# Nanobody design against a VCBS repeat-containing protein

The target is a VCBS repeat-containing protein from a Gemmatimonadota bacterium, or possibly one domain of it. The binding site comprises a loop and neighboring strands near its C-terminus.

Target sequence: MTSRAFLLPAVLVLLASTVRAQWASRSSAVPLWADSALTKAGFWAGYDFTSRVSPEIAYGDLDGDGLWDIALGIVDKAGRRHGVAIVNQIDRSVHILGAGKPLANGRVEFSDWSLAELLGYRAGVRVLDWHASGWFVWNGQTYVWVQDSE

Starting nanobody: QVQLVETGGGLVQAGGSLRLSCAASGSTFGIDIMGWFRQAPGKEREFVATIIGSDDATYYADSVKGRFTISRDNGKNMVYLQMHSLKPEDTAIYYCAAVQVSPTDPNEMTLYWGQGTQVTVSS

Backbone model:
Amino acid sequence: MTSRAFLLPAVLVLLASTVRAQWASRSSAVPLWADSALTKAGFWAGYDFTSRVSPEIAYGDLDGDGLWDIALGIVDKAGRRHGVAIVNQIDRSVHILGAGKPLANGRVEFSDWSLAELLGYRAGVRVLDWHASGWFVWNGQTYVWVQDSE
Amino acid sequence: QVQLVETGGGLVQAGGSLRLSCAASGSTFGIDIMGWFRQAPGKEREFVATIIGSDDATYYADSVKGRFTISRDNGKNMVYLQMHSLKPEDTAIYYCAAVQVSPTDPNEMTLYWGQGTQVTVSS
Repeated sequence: MTSRAFLLPAVLVLLASTVRAQWASRSSAVPLWADSALTKAGFWAGYDFTSRVSPEIAYGDLDGDGLWDIALGIVDKAGRRHGVAIVNQIDRSVHILGAGKPLANGRVEFSDWSLAELLGYRAGVRVLDWHASGWFVWNGQTYVWVQDSE
Repeated sequence: QVQLVETGGGLVQAGGSLRLSCAASGSTFGIDIMGWFRQAPGKEREFVATIIGSDDATYYADSVKGRFTISRDNGKNMVYLQMHSLKPEDTAIYYCAAVQVSPTDPNEMTLYWGQGTQVTVSS
């Protein structure tokens, strides 16, 4: 029976009280303010959305300002490398994670991630592509890599 | 590199109290965030409490609010977890965690873990 199981798993998977993951396409799930921010930043010249990054979209307070930000699965056009773009709601800034930009140990991409809290206080993008990878977390100015030492 | 060493674990009866301590040593400049996690047998490691920044902002898991208090000393190399009203469900290995900003690259941080200290709450 296909009784909307994706709704229940999405609710049950979200452990952080201020974070949620949702599956979406570009045209229906991306708010106008975020689409406008991406366009103003020149995002479309170098990047596209992709279904090969899982999840494709999630919402949460990633910069700690009380407003929900958006994280989107992306691919760079030149190298076909996968990552995430974050658009902060407060200032409309766009931040590219992976997708050809370095993260750790010569890696420049990832395809599997979640929103998860670092030490219970700040949600970030947790990379799941390899064991003991890490998190992108807002430091007050930009998203920085936090390497898990395990 | 940072080493974290937990102390203060042990066996305690339900309703009792314990105070855990965590000492950071080694190259400790740039540690601004410290916290406690715990792991019961057969379960994933779970968040307990975090203390952050120069103003000592604190965050707690819902399961421990009102019973546990995180604090640290003025040197910011020691963090404590005061536990009251302990329950059998609090039985776990308690791990200290710390986040250090790289001294050579402010855009790099590392999350360090201690070896853990056992807390056992008997019913």

Numbering runs sequentially along each chain and follows no antibody scheme. All structures and binding effects here are computed predictions, not laboratory measurements.

Initially, the binder's CDR loops and framework residues F37 and F47 surround the target's L119–Y121 loop, while CDR3 forms backbone hydrogen bonds with target W145, Q147 and S149. Each variant mutates the best design so far and is compared with it.

## 1. I52→L and E108→V

Binder I52, in CDR2, rests against target Y121, while E108, in CDR3, only grazes target W145. The variant is predicted to bind better, and both mutations are kept.

L52 retains the tyrosine contact and V108 meets target A104, although binder V99 loses its packing against target L119. Valine plausibly suits a small nonpolar neighbor better than charged glutamate does, but either mutation could supply the gain.

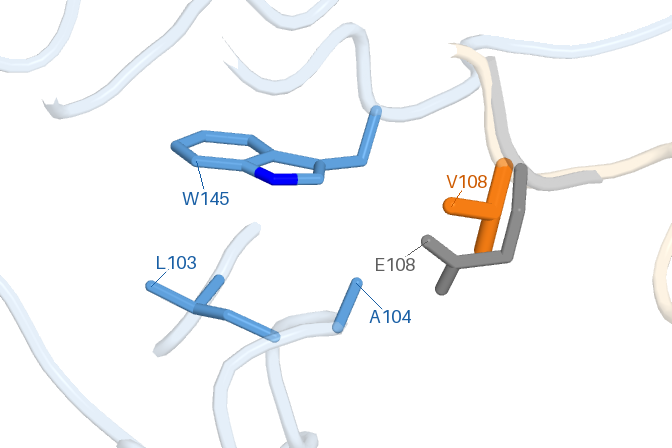
E108→V is shown with the old side chain in gray, the new one in orange, and target L103, A104 and W145 in blue. Dashes in these pictures mark polar contacts in a single prediction; the description keeps to bonds found in a majority of the models.

## 2. L52→F

Binder L52 lies against target Y121. With phenylalanine here, predicted affinity is much lower, so leucine stays.

F52 still meets the tyrosine, and binder V99 regains contact with target L119, so the contacts do not explain the loss. The larger, rigid ring may fit poorly.

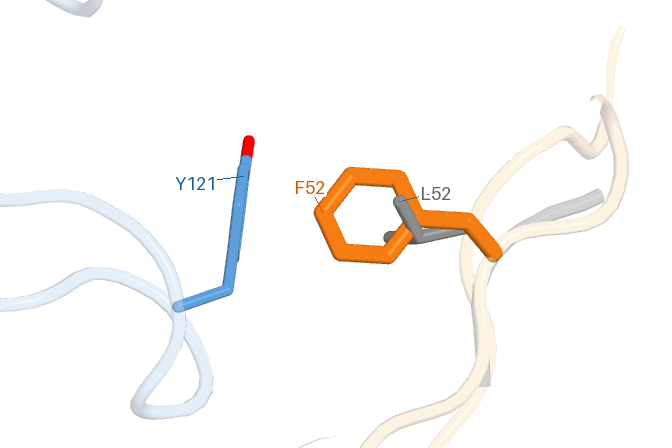
L52→F is shown beside target Y121.

## 3. Y59→D and Y112→E

Binder Y59, in CDR2, contacts target Y121, and Y112, in CDR3, contacts target S149. Making both acidic is predicted to impair binding severely, and neither mutation is kept.

E112 hydrogen-bonds to target S149, but D59 merely brushes target G120, and binder N107 loses its packing against target V144. Lost aromatic packing is a possible cause, as is added negative charge near target D148 and E150.

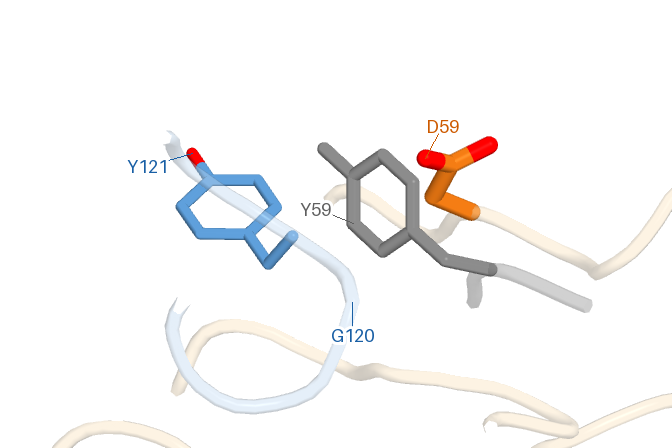
Y59→D is shown with target G120 and Y121.

## 4. T50→W and L111→N

In CDR2, T50 touches target L119 and hydrogen-bonds to its backbone. In CDR3, L111 sits among target L119, W135 and D148, with its backbone hydrogen-bonded to target Q147 and S149. The variant is predicted to bind far more weakly and is dropped.

No reliable binding arrangement emerges. Tryptophan may crowd the target loop, or polar asparagine may be unsuited to leucine's largely nonpolar surroundings.

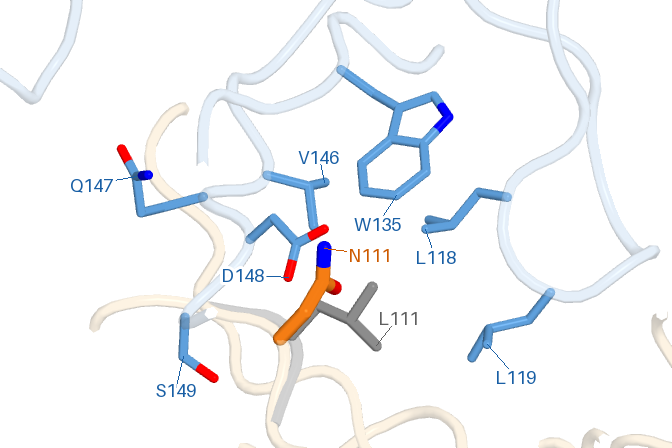
L111→N is superimposed on the earlier design's pose, with target L118, L119, W135 and V146–S149.

## 5. D56→G and V101→E

Neither D56 in CDR2 nor V101 in CDR3 touches the target consistently. Together, the mutations are predicted to be helpful, and both carry forward.

The new residues also lack lasting target contacts, and binder N107 stops packing against target V144, leaving the gain unexplained. A change in loop flexibility or charge placement might contribute.

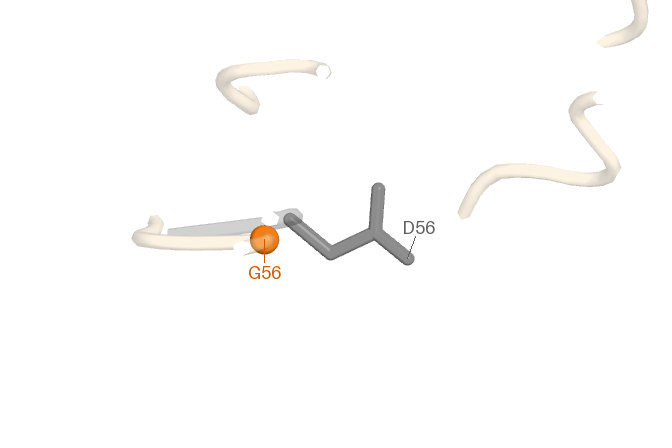
D56→G is shown with no target residue near enough to draw.

## 6. V99→L and M109→F

Within CDR3, V99 lightly touches target L119 and V146. Binder M109 lies across target V144 and V146, pairing its backbone with target W145 and Q147. The variant is predicted to bind worse and is set aside.

L99 now presses against target V146, and F109 keeps methionine's contacts. Binder N107 regains target V144, but binder L111 loses its packing against target D148. Extra bulk at either mutated position may shift CDR3.

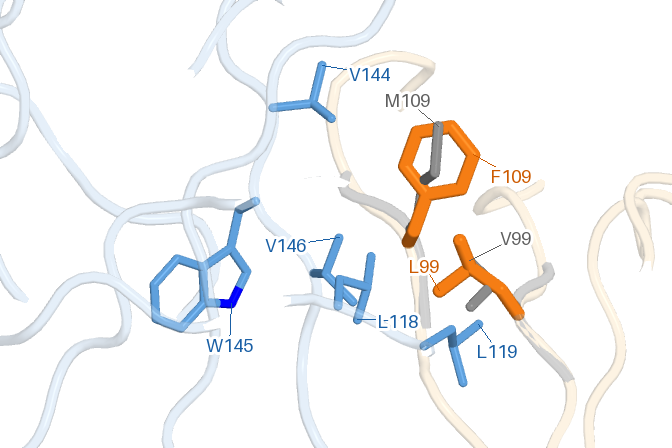
M109→F and V99→L are shown with target L118, L119 and V144–V146.

## 7. Y59→W and A97→W

Binder Y59 leans on target Y121, while A97, at the base of CDR3, just reaches target L119. The two tryptophans are predicted to be very harmful and are discarded.

The binder cannot be placed with confidence. Either large ring could obstruct the target loop, and their effects cannot be separated.

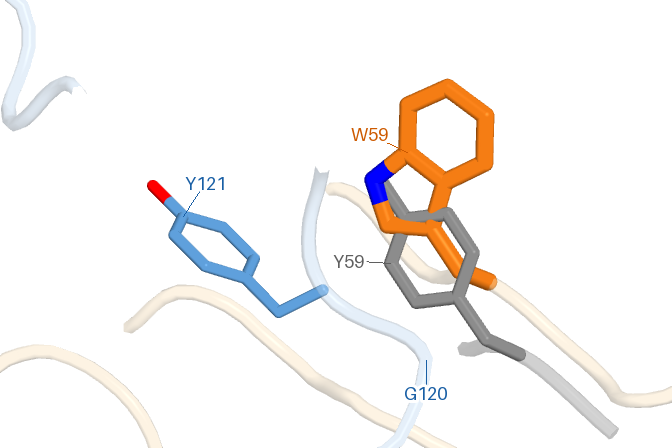
Y59→W is shown beside target G120 and Y121.

## 8. M109→F and Y112→Q

Binder M109 covers target V144 and V146, and binder Y112 rests on target S149. Predicted affinity is lower for this pair, so the best design so far stands.

F109 preserves the packing and backbone hydrogen bonds, whereas Q112 scarcely reaches target S149. Both variants containing F109 lose ground, hinting that flexible methionine fits better, though each carries a second mutation.

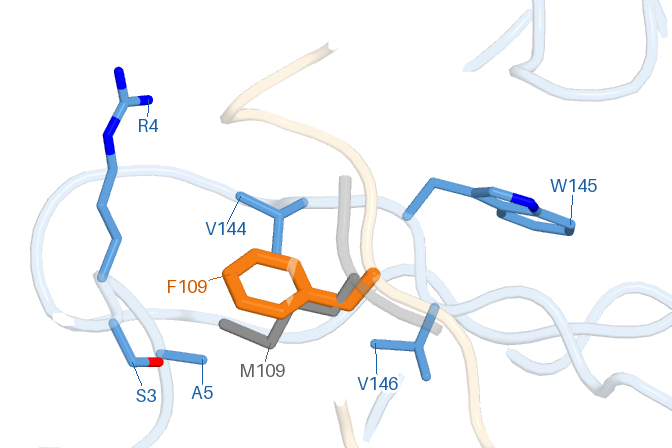
M109→F is shown with target S3, R4, A5 and V144–V146, the old binder superimposed on the new pose.

## 9. Y59→S and L111→F

Binder Y59 contacts target Y121, and binder L111 nestles against target L119, W135 and D148. The variant is predicted to bind much worse and is not retained.

The modelled complex is too uncertain to assign contacts. Serine removes an aromatic surface, while phenylalanine may overfill the space leucine occupies.

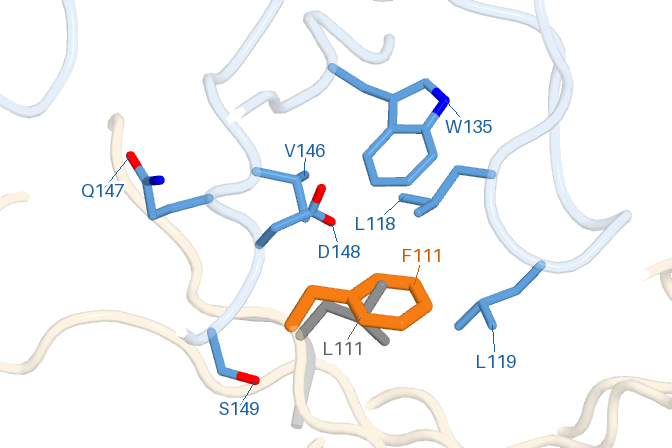
L111→F is shown among target L118, L119, W135 and V146–S149.

## 10. L111→F

Here binder L111, which touches target L119, W135 and D148, changes alone. The mutation is predicted to impair binding greatly, and leucine remains.

Again no dependable pose emerges, so F111 is enough to account for the previous loss, though that does not clear S59. Together with the asparagine variant, this suggests a need for a nonpolar side chain of leucine's size.

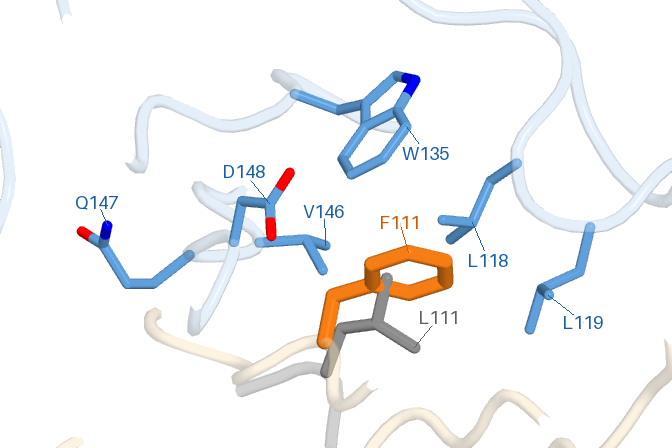
L111→F is shown with target L118, L119, W135 and V146–D148.

## 11. M109→V

Binder M109 spans target V144 and V146 while its backbone pairs with the same strand. With valine, the nanobody is predicted to bind far more weakly, so the mutation is dropped.

The binder's placement becomes uncertain. Being nonpolar is apparently insufficient here: short, branched valine may lack methionine's reach and flexibility.

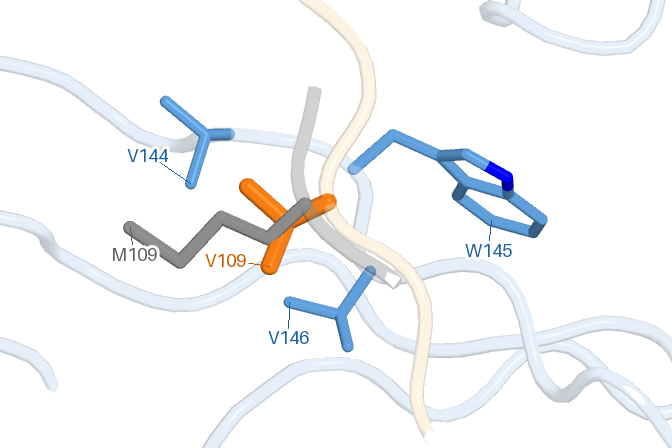
M109→V is shown beside target V144, W145 and V146.

## 12. L52→I and G53→W

In CDR2, L52 touches target Y121, while G53 has no persistent target contact. Restoring isoleucine while adding tryptophan is predicted to be harmful, and neither is adopted.

I52 keeps the tyrosine contact, W53 finds no stable partner, and binder T110 gains contact with target S149. These contacts offer no clear cause. Leucine may fit better than isoleucine, or the loop may depend on glycine's flexibility.

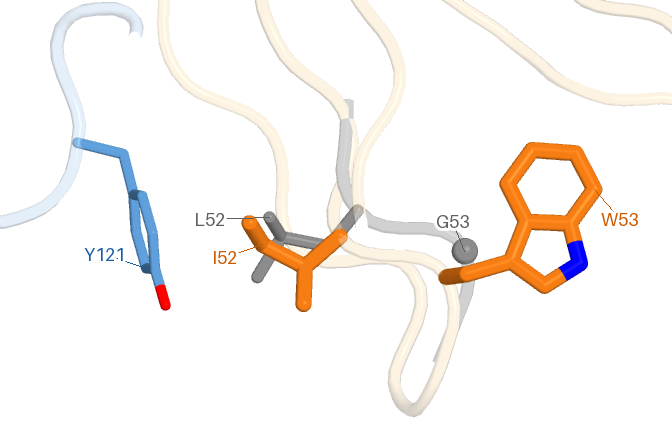
L52→I and G53→W are shown with target Y121.

## 13. T50→Y and A97→L

Binder T50 packs against and hydrogen-bonds to target L119, which binder A97 only skims. Predicted affinity is far lower after these mutations, and both are rejected.

No trustworthy pose is found. As in the tryptophan variants at these positions, larger side chains may take up room that target L119 needs, although neither position is tested alone.

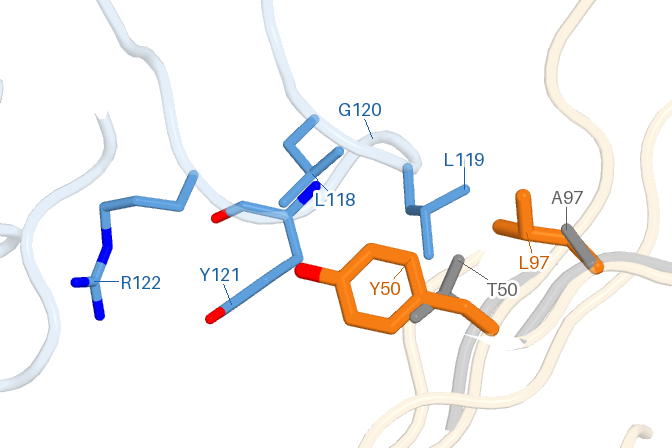
T50→Y and A97→L are overlaid on the earlier design's pose, with target L118–R122.

## 14. I33→A

In CDR1, I33 contacts target L119 and Y121. The alanine variant is predicted to bind more tightly and becomes the best design so far.

A33 hardly touches either residue. However, binder T50 now reaches target Y121, and binder V99 meets target L118 and L119, while binder L111 loses contact with target L119. The smaller side chain may let the target loop settle more favorably against its other partners.

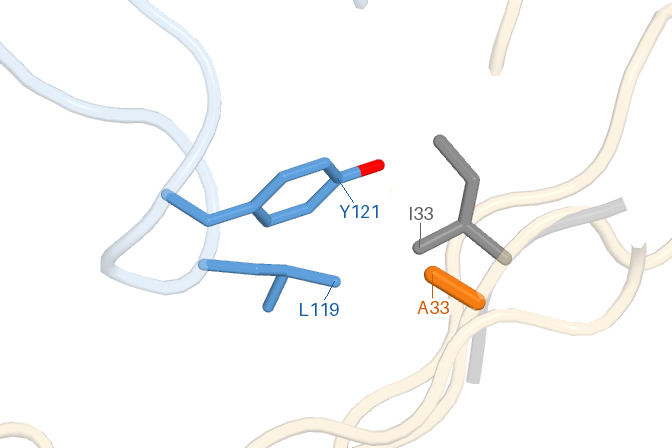
I33→A is shown with target L119 and Y121.

## 15. Y59→P and M109→W

Binder Y59 sits against target Y121. Binder M109 touches target V146 and pairs its backbone with target W145 and Q147. This combination is predicted to bind far worse and is not kept.

W109 retains the backbone bonds and contacts target R122, V137, N139, V144 and V146, while P59 only grazes target G120 and Y121. Proline may distort CDR2 as well as removing aromatic packing, and tryptophan's broader contact need not mean a better fit.

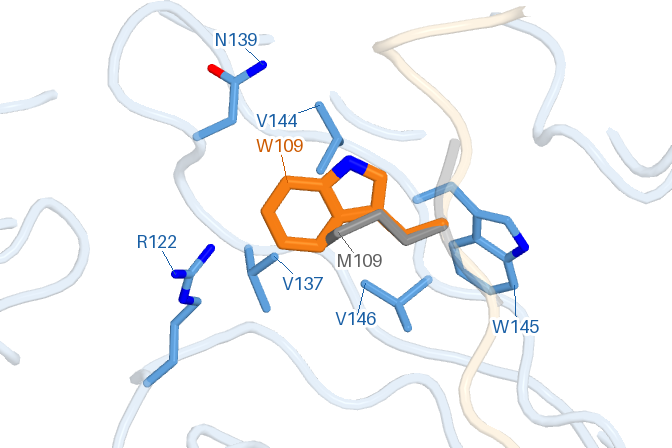
M109→W is shown with target R122, V137, N139 and V144–V146.

## The final design and the target's preferences

Variant 14 is the best overall, carrying I33→A, I52→L, D56→G, V101→E and E108→V. Its interface is confidently modelled, and its predicted affinity is much higher than the starting nanobody's.

Final nanobody: QVQLVETGGGLVQAGGSLRLSCAASGSTFGIDAMGWFRQAPGKEREFVATILGSDGATYYADSVKGRFTISRDNGKNMVYLQMHSLKPEDTAIYYCAAVQESPTDPNVMTLYWGQGTQVTVSS

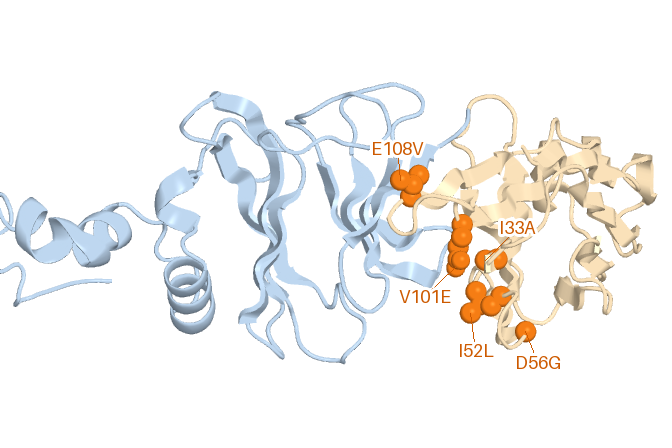
The final complex shows the target in pale blue and the binder in pale orange, with side chains that differ from the start as orange spheres.

Around the target's L119–Y121 loop, the predictions favor a largely nonpolar but uncrowded binder surface: aromatic F37, F47 and Y59, aliphatic L52 and V99, hydrogen-bonding T50, and small A33 and A97.

Along the target's C-terminal strand, they favor backbone pairing through binder N107, M109 and L111, with flexible methionine and medium-sized leucine as side chains. Binder V108 and Y112 add packing on either side. In the framework, R45 forms a salt bridge with target E150, and W113 hydrogen-bonds to target D148.

The clearest things to avoid, each predicted to be very harmful alone, are phenylalanine at binder position 52 or 111 and valine at 109. The predictions also disfavor replacing binder Y59 or Y112, enlarging T50 or A97, and making position 109 aromatic, though that evidence comes only from paired mutations.